# A minibinder on the helices of a MarR-family regulator

The surface this binder covers is built from helices of a MarR-family DNA-binding transcriptional regulator. It offers leucines, a methionine and a tryptophan, interspersed with polar and charged side chains. The binder, 71 residues long, meets it with its first two helices. All structures and binding outcomes here are computed predictions, not measurements.

Target sequence: MTTPEQPLEPMSPHEEALVRELARVMLVLPRAVDADMMREQRLPLSEYTTLMHLSEAADRRMRMSELASVCNLSLSGMTRIVARLETQGLVGRERCAEDARGWNAVLTDQGLARLQEAWPAHLASVRRHVLDHVDADDLTRLLGVMRRIAT

Starting binder: QNKKEFYKKGFEANKLIHKYSKELSPETVIYFYKKLYKLVDKAKKMSKEEAVKKIDEFTKEFRERLKKEMQ

Folding the sequences together gives this model.
């Protein structure tokens, strides 16, 4: 006895267009913000994002593997970014208290100050590339939709 | 420099909105984010004392609204 297989519903033209534009925005937007951050702050978006996640973490520290995950990077990619930030004195590394084999990345006071300095440029970039293009009514509706999709 | 305290407080206010953004209505979240970034832009032309006063007032307003919505 076989169970009927659920048929796959194709996308409508409007659904297809939405999915394609979303995918395009996900590629274009980080590049645009990165360009602004490099121009205004000499700080790549990847480094800014790393500092931001650490600033939001308990005691300004996070396991290297977790940091890679939240930044959507491989561990090797995250290690290279953290090494660059270490050279700048913005991040440190320390062994995990709970696991002697693990490493935490730690945001230094200098790193927090650097993040705070760069933050207005990031805010202005996001406003220019996203918020200025969206009417107030659309923003409210989009936020509601994005909350449902992203969780 | 002279605006270090403002940018520190502005950054912390931004994090505060983010921390509670899913507990607040979309309208409230958008209102406070928009107000914050307008203040950050205007602060470039304010004295340090005026900018710090404005961001302190902003944070107080947000916390009062947070209390109201989360009862």
């Amino acid at each position: 006895m076989t169970t009927p297989e659920q048929p796959l519903e194709p996308m409508s033209p409007h659904e297809e267009a939405l999915v394609r534009e979303l995918a395009r925005v996900m590629l274009v937007l980080p590049r645009a913000v990165d360009a602004d951050m490099m121009r205004e702050q000499r700080l790549p978006l990847s480094e800014y994002t790393t500092l931001m996640h650490l600033s939001e973490a308990a005691d300004r520290r996070m396991r290297m593997s977790e940091l890679a995950s939240v930044c959507n990077l491989s561990l090797s990619g995250m290690t290279r970014i953290v090494a660059r930030l270490e050279t700048q004195g913005l991040v440190g590394r320390e062994r995990c208290a709970e696991d002697a084999r693990g490493w935490n990345a730690v945001l230094t006071d200098q790193g927090l100050a650097r993040l705070q300095e760069a933050w207005p440029a990031h805010l202005a970039s996001v406003r220019r590339h996203v918020l200025d293009h969206v009417d107030a009514d659309d923003l409210t509706r989009l936020l509601g939709v994005m909350r449902r999709i992203a969780t | 420099q002279n605006k270090k305290e403002f940018y520190k407080k502005g950054f912390e206010a931004n994090k505060l909105i983010h921390k509670y953004s899913k507990e607040l209505s979309p309208e409230t979240v958008i209102y406070f984010y928009k107000k914050l970034y307008k203040l950050v832009d205007k602060a470039k032309k304010m004295s340090k004392e005026e900018a710090v006063k404005k961001i302190d007032e902003f944070t107080k307003e947000f916390r009062e609204r947070l209390k109201k919505e989360m009862q």

At the outset, binder Phe11 and Val40 lie against target Trp119, while binder Pro26, Val29 and Ile30 cover the region around target Leu143. Every change is made in the binder and judged against the running best, initially the starting design.

## The leucine patch and the polar rim

In the Glu12Ala/Ile30Leu/Leu36Met variant, the binder's predicted hold on the target is about the same. Leu30 keeps target Leu139 and Thr140 but loses Leu143, Met36 takes over the contact with target Trp119, and Ala12 gives up only a glancing touch. These modest hydrophobic swaps appear tolerated, but are not carried forward.

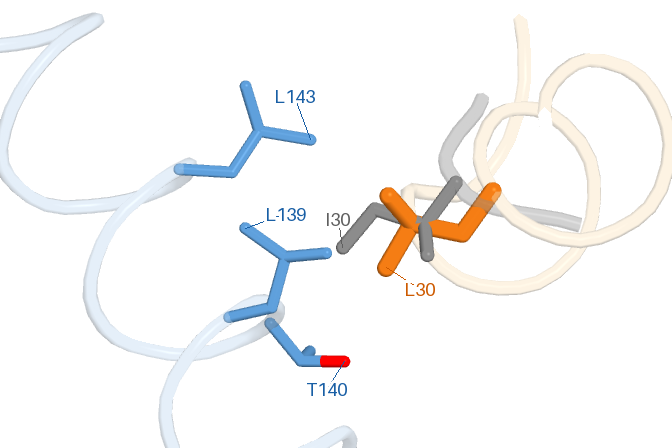
Ile30Leu beside target Leu139, Thr140 and Leu143, with the old side chain gray, the new one orange and target residues blue. In every panel, a dashed line is a polar contact in that particular model; the text follows the consensus of the predictions, so the two can differ.

Lys15Phe/Ser21Trp/Lys22Arg leaves the design an equally good binder in the model. Phe15 trades a hydrogen bond to the target's Ser55 backbone for contact with its Glu56. Trp21 adds packing against target Leu143 and Arg147, while Arg22 stays peripheral. Binder Phe11 loses target Met52, so gains and losses may cancel.

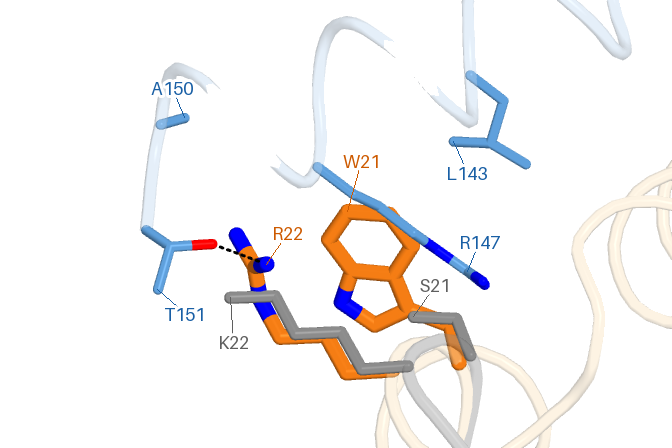
Ser21Trp and Lys22Arg with target Leu143, Arg147, Ala150 and Thr151.

With Gly10Leu/Lys15Glu, the binder is predicted to bind less avidly. The model cannot place it reliably, so there are no new contacts to read. Leu10 adds bulk where glycine grazed target Trp119, and Glu15 puts a negative charge near target Glu56. Either could be responsible.

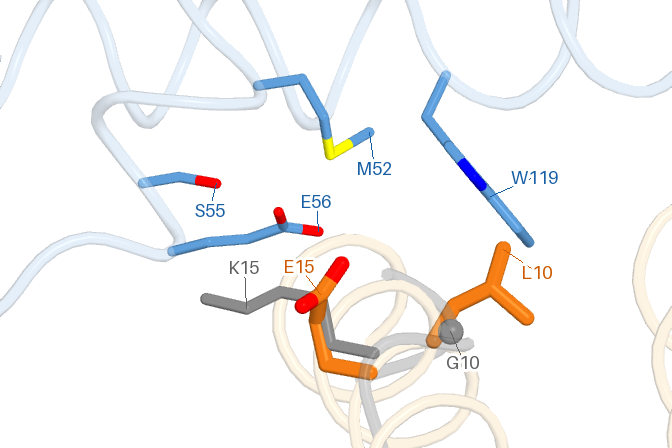
Lys15Glu and Gly10Leu with target Met52, Ser55, Glu56 and Trp119.

Predicted binding improves after Lys15Gln/Lys34Leu. Gln15 hydrogen-bonds to target Glu56 in place of the Ser55 backbone, and binder His18 also settles against Glu56. Leu34 only brushes the target, and some contacts around target Leu143 and Arg147 lapse. A neutral amide is a plausible partner for a carboxylate, though the two changes cannot be separated. This becomes the running best.

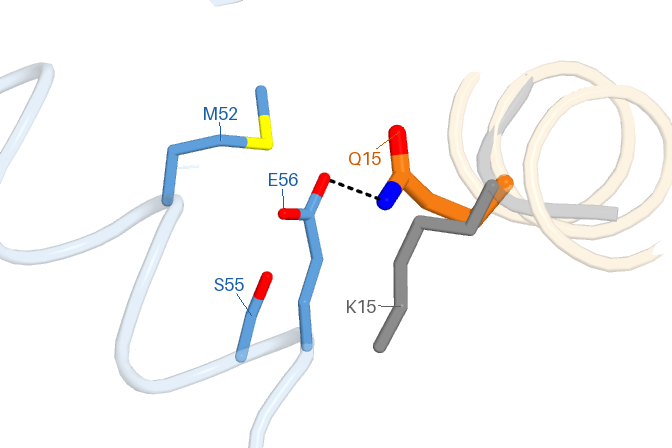
Lys15Gln with target Met52, Ser55 and Glu56.

The Ser25Lys/Pro26Asp/Arg65Gln variant's computed affinity is roughly maintained. Pro26 has no lasting contact in the running best, whereas Asp26 meets target Leu143 and forms a salt bridge with target Arg147. Positions 25 and 65 stay off the interface. Exposed charge pairs often yield little because water solvates both partners well, which may apply here.

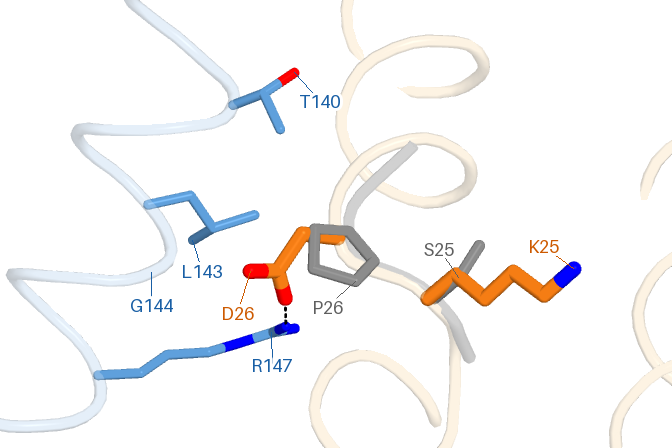
Pro26Asp and Ser25Lys with target Thr140, Leu143, Gly144 and Arg147.

## Around the target's Trp119

In comparison to the running best, the binder carrying Glu27Gln/Val40Phe shows a large loss of predicted affinity. No dependable complex emerges. Glu27 had no regular partner, but Val40 sat against target Trp119 and Leu123. The likelier cause is a phenyl ring too large for that space.

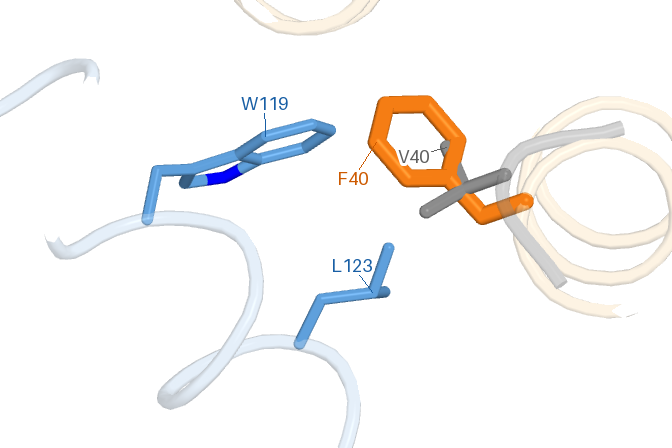
Val40Phe with target Trp119 and Leu123.

In the Lys8Arg/Gly10Glu/Ser21Gln variant, the modelled hold on the target is far weaker, and the binder's placement is uncertain. Arg8 conservatively replaces a lysine lying against target Gln116, and Ser21 had no stable contact to lose. Suspicion falls on Glu10, which brings both bulk and charge toward target Trp119.

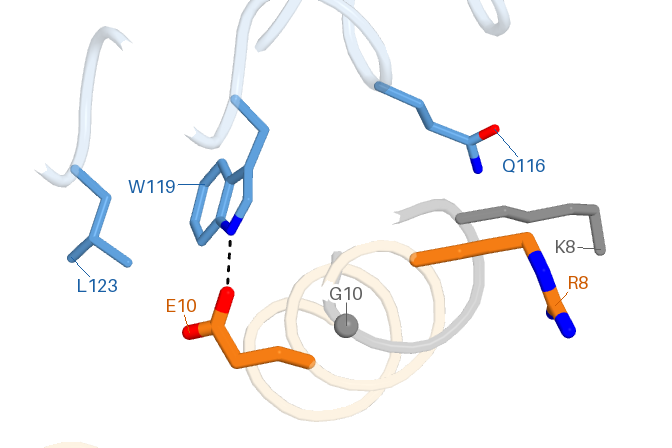
Gly10Glu and Lys8Arg with target Gln116, Trp119 and Leu123.

Phe11Trp/Gln15Asp/Tyr37Ala leaves a weaker binder, according to the prediction. Trp11 reaches target Ser55 and Leu112 but loses Met52. Asp15 forfeits the hydrogen bond to target Glu56 and brings a like charge near it, although binder His18 now bonds there. Ala37 still meets target Leu123 and Arg127, with much less side chain to offer. Any of the three could contribute.

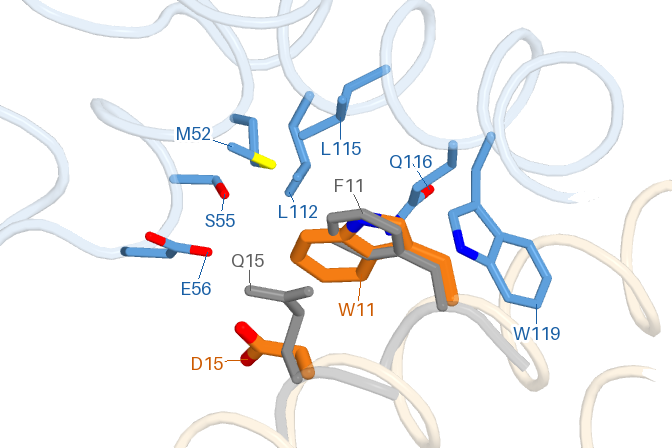
Phe11Trp and Gln15Asp with target Met52, Ser55, Glu56, Leu112, Leu115, Gln116 and Trp119.

With Gly10Tyr, the binder is expected to bind far less avidly, and no trustworthy arrangement is found. This change stands alone, so position 10 is responsible. Glycine hardly contacts target Trp119, yet its lack of a side chain probably leaves room that the tryptophan, or the binder's own helices, require.

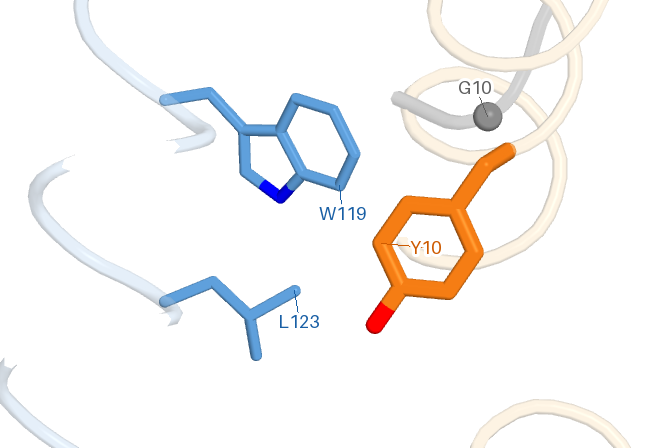
Gly10Tyr with target Trp119 and Leu123.

## Along the hydrophobic face

Predicted binding is essentially unchanged after Ile30Thr/Tyr37His. Thr30 keeps isoleucine's contact with target Leu139 and adds a hydrogen bond to target Thr140. His37 retains target Leu123 but lets go of Arg127. Both sites seem to accept some polarity, unless a gain at one hides a loss at the other.

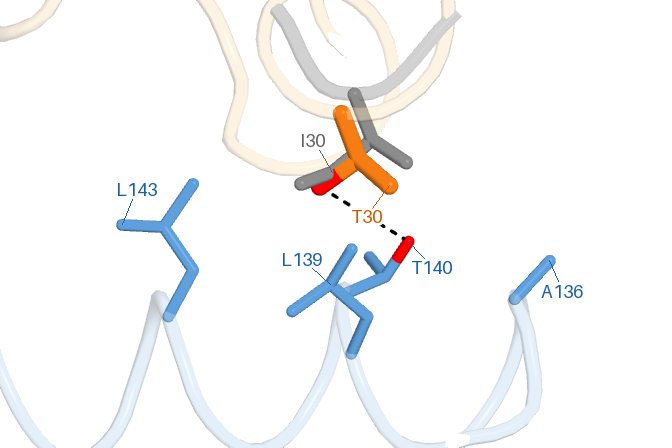
Ile30Thr with target Ala136, Thr140, Leu139 and Leu143.

The Tyr7Trp/Asn14Asp/Leu36Glu variant's computed affinity decreases. Trp7 still lies against target Pro120, and Asp14 and Glu36 still flank target Trp119. Those two are now carboxylates, however, and shielding them from water beside an aromatic ring is probably costly. Binder Gln15 also shifts its hydrogen bond from target Glu56 to Ser55.

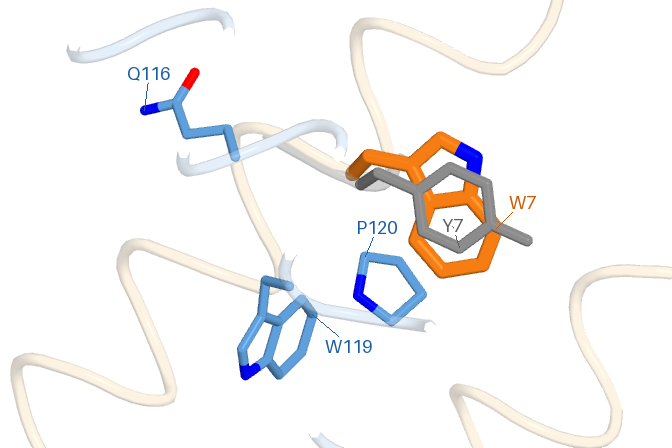
Tyr7Trp with target Gln116, Trp119 and Pro120.

Compared with the running best, the binder carrying Ile30Val shows a gain in predicted affinity. Valine is one carbon smaller, yet adds target Thr140 to the Leu139 contact. Binder Pro26 returns to target Leu143 and Arg147, and the backbone of binder Leu24 again hydrogen-bonds to Arg147. The shorter side chain apparently lets this end of the helix sit closer. Val30 is carried forward.

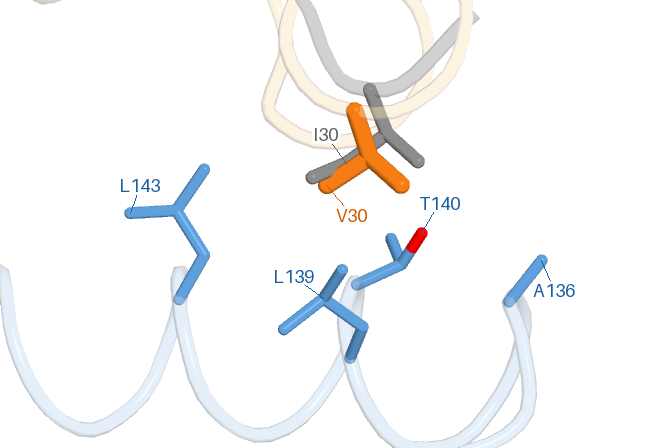
Ile30Val with target Ala136, Leu139, Thr140 and Leu143.

In the Lys3Leu/Pro26Asp/Lys38Asp variant, the predicted hold is stronger. Asp26 keeps target Leu143 and forms the salt bridge to Arg147, while binder Leu24 loses its backbone bond. Leu3 is off the interface. Asp38 only skims target Arg127, but may ease repulsion by replacing a lysine. Since Asp26 brought no net gain earlier, the bridge cannot simply take the credit. All three changes join the running best.

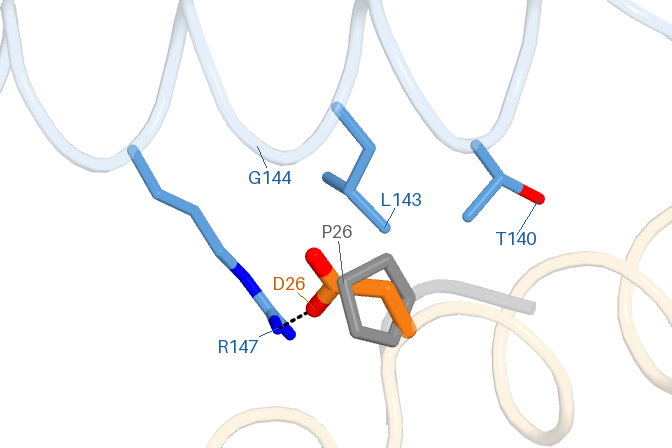
Pro26Asp with target Thr140, Leu143, Gly144 and Arg147.

Gly10Met/Asn14Tyr/Tyr37Phe leaves a much weaker binder in the model. Met10 now presses against target Trp119, Tyr14 contacts it as asparagine did, and Phe37 preserves the contacts with target Leu123 and Leu131. Nothing in these contacts explains the loss, but crowding near Trp119 would fit the other substitutions of Gly10.

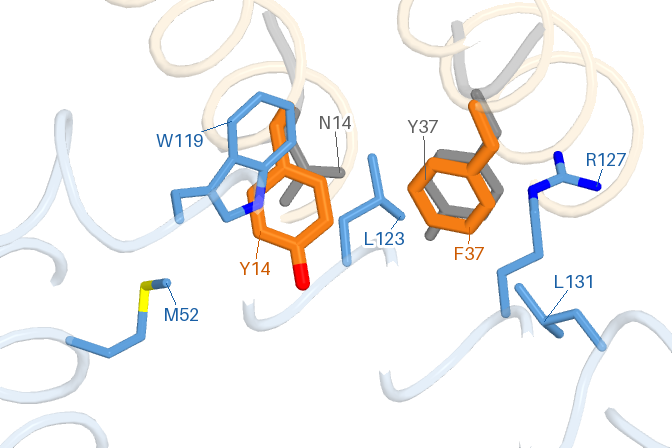
Tyr37Phe and Asn14Tyr with target Met52, Trp119, Leu123, Arg127 and Leu131.

## The second helix and the edges of the site

With Gln15Trp/Asp26Ala/Leu34Ala, the binder is predicted to bind much less avidly. Trp15 touches target Glu56 without glutamine's hydrogen bond, and Ala26 keeps target Leu143 but loses the salt bridge. Ala34 no longer reaches target Leu139, which Leu34 covers in the running best. Binder Phe11 also slips off target Met52. These losses plausibly add up.

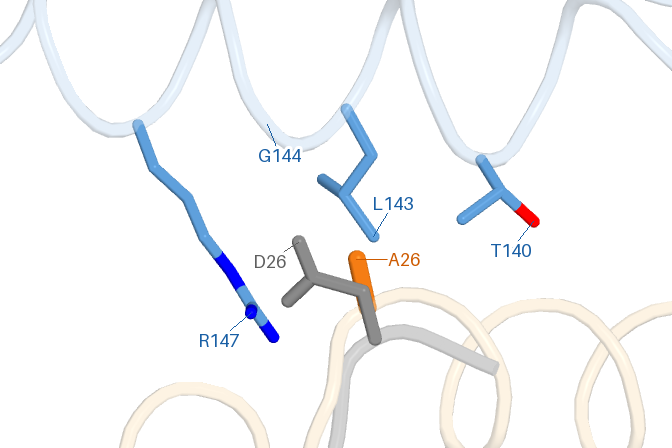
Asp26Ala with target Thr140, Leu143, Gly144 and Arg147.

Computed binding improves after Asp26Gln/Glu27Ser/Tyr37Met. Gln26 stays against target Leu143 and exchanges the salt bridge for a hydrogen bond to the target's Gly144 backbone. Ser27 largely withdraws from target Thr140. Met37 keeps target Leu123 and Leu131 and adds a hydrogen bond from its backbone to Arg127; a flexible chain may settle among these leucines better than a ring. The trio becomes the running best.

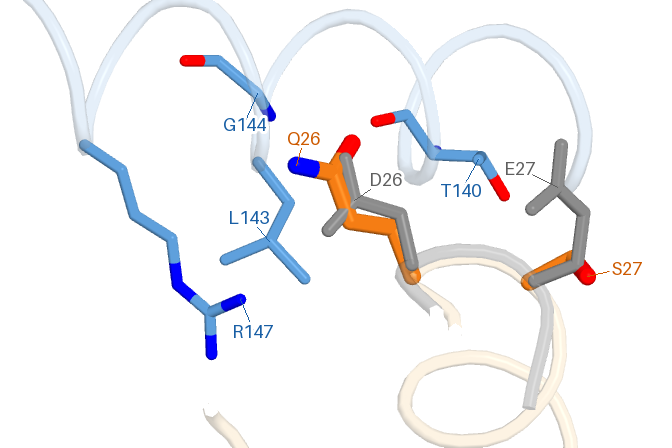
Asp26Gln and Glu27Ser with target Thr140, Leu143, Gly144 and Arg147.

The Glu12Ile/Val40Ala variant's predicted affinity decreases sharply. Ile12 loses only a marginal touch with target Gln116, as alanine did earlier without evident harm. Ala40 loses target Trp119 and scarcely reaches Leu123, probably leaving a gap. Together with the phenylalanine variant, this suggests a narrow size range at position 40.

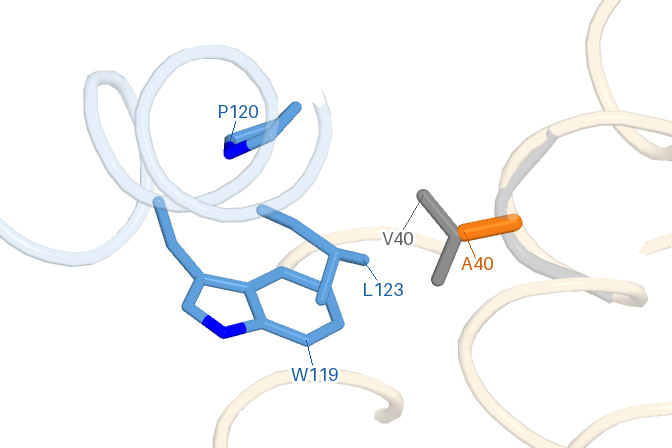
Val40Ala with target Trp119, Pro120 and Leu123.

Compared with the running best, the binder carrying Gln26Pro shows no appreciable change in predicted affinity. Proline gives up the bond to target Gly144 but contacts target Thr140 and Leu143, and binder Leu24 regains its backbone bond to Arg147. Glutamine's hydrogen bond is therefore replaceable, hinting that the earlier gain owed more to position 27 or 37. Gln26 stays.

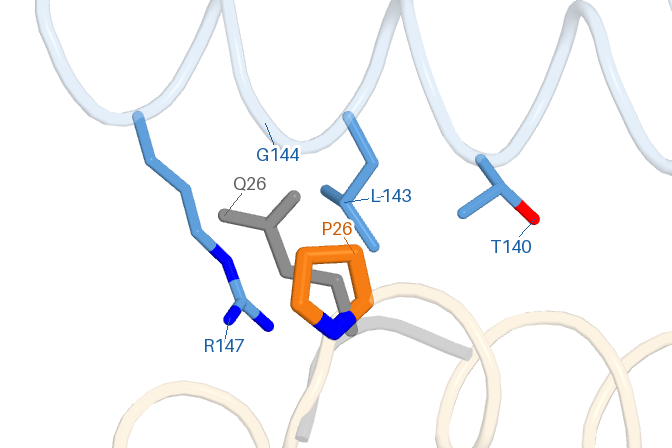
Gln26Pro with target Thr140, Leu143, Gly144 and Arg147.

In the His18Leu/Asp41Glu variant, the modelled hold on the target is weaker. His18 rested against target Glu56, whereas Leu18 hardly reaches it and offers no polar partner for the carboxylate. Position 41 only grazes target Arg127 with either acid, so losing the histidine is the likelier cause.

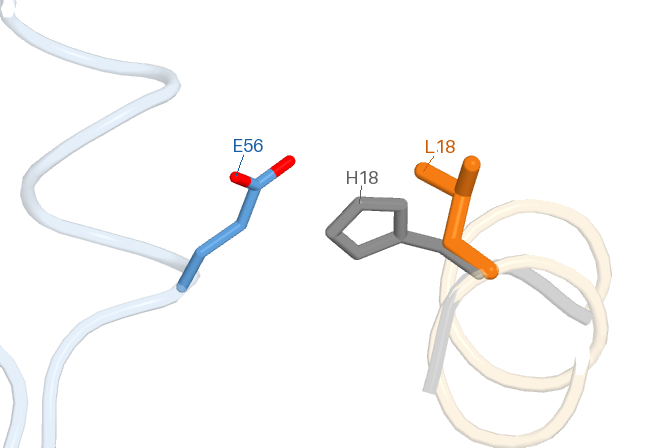
His18Leu with target Glu56.

## The assembled interface

The best design overall is the one completed by Asp26Gln/Glu27Ser/Tyr37Met. Relative to the start it carries Lys3Leu/Lys15Gln/Pro26Gln/Glu27Ser/Ile30Val/Lys34Leu/Tyr37Met/Lys38Asp. It is predicted to bind far better, with a confidently modelled interface.

Final binder: QNLKEFYKKGFEANQLIHKYSKELSQSTVVYFYLKLMDLVDKAKKMSKEEAVKKIDEFTKEFRERLKKEMQ

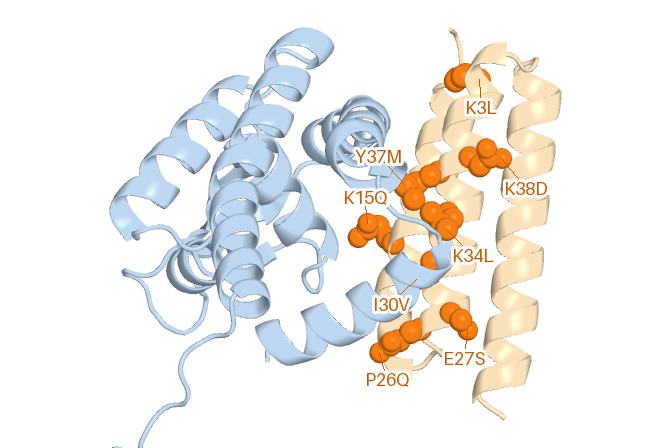
The whole final complex, with the target pale blue, the binder pale orange and side chains that differ from the start as orange spheres.

## What the target asks of a binder

Around target Trp119, the predictions favor a closely fitted, uncharged surface: binder Phe11, Asn14, Leu36 and Val40, with glycine at position 10. Binder Tyr7 and Lys8 border it at target Pro120 and Gln116.

Along the second helix they favor aliphatic side chains: Val29 against target Leu143, the compact Val30 against Leu139 and Thr140, Leu34 against Ala136 and Leu139, and Met37 against Leu123 and Leu131. Position 26 accepts glutamine or proline and needs no salt bridge. At the rim, they favor polar partners for target Glu56, supplied by binder Gln15 and His18, while binder Ser21 hydrogen-bonds to target Arg147.

The predictions argue most directly against adding a side chain at position 10. On the evidence of combined changes, they also discourage enlarging or shrinking Val40, replacing His18 with leucine, and placing acids at positions 14 and 36 beside target Trp119 or at position 15 beside target Glu56.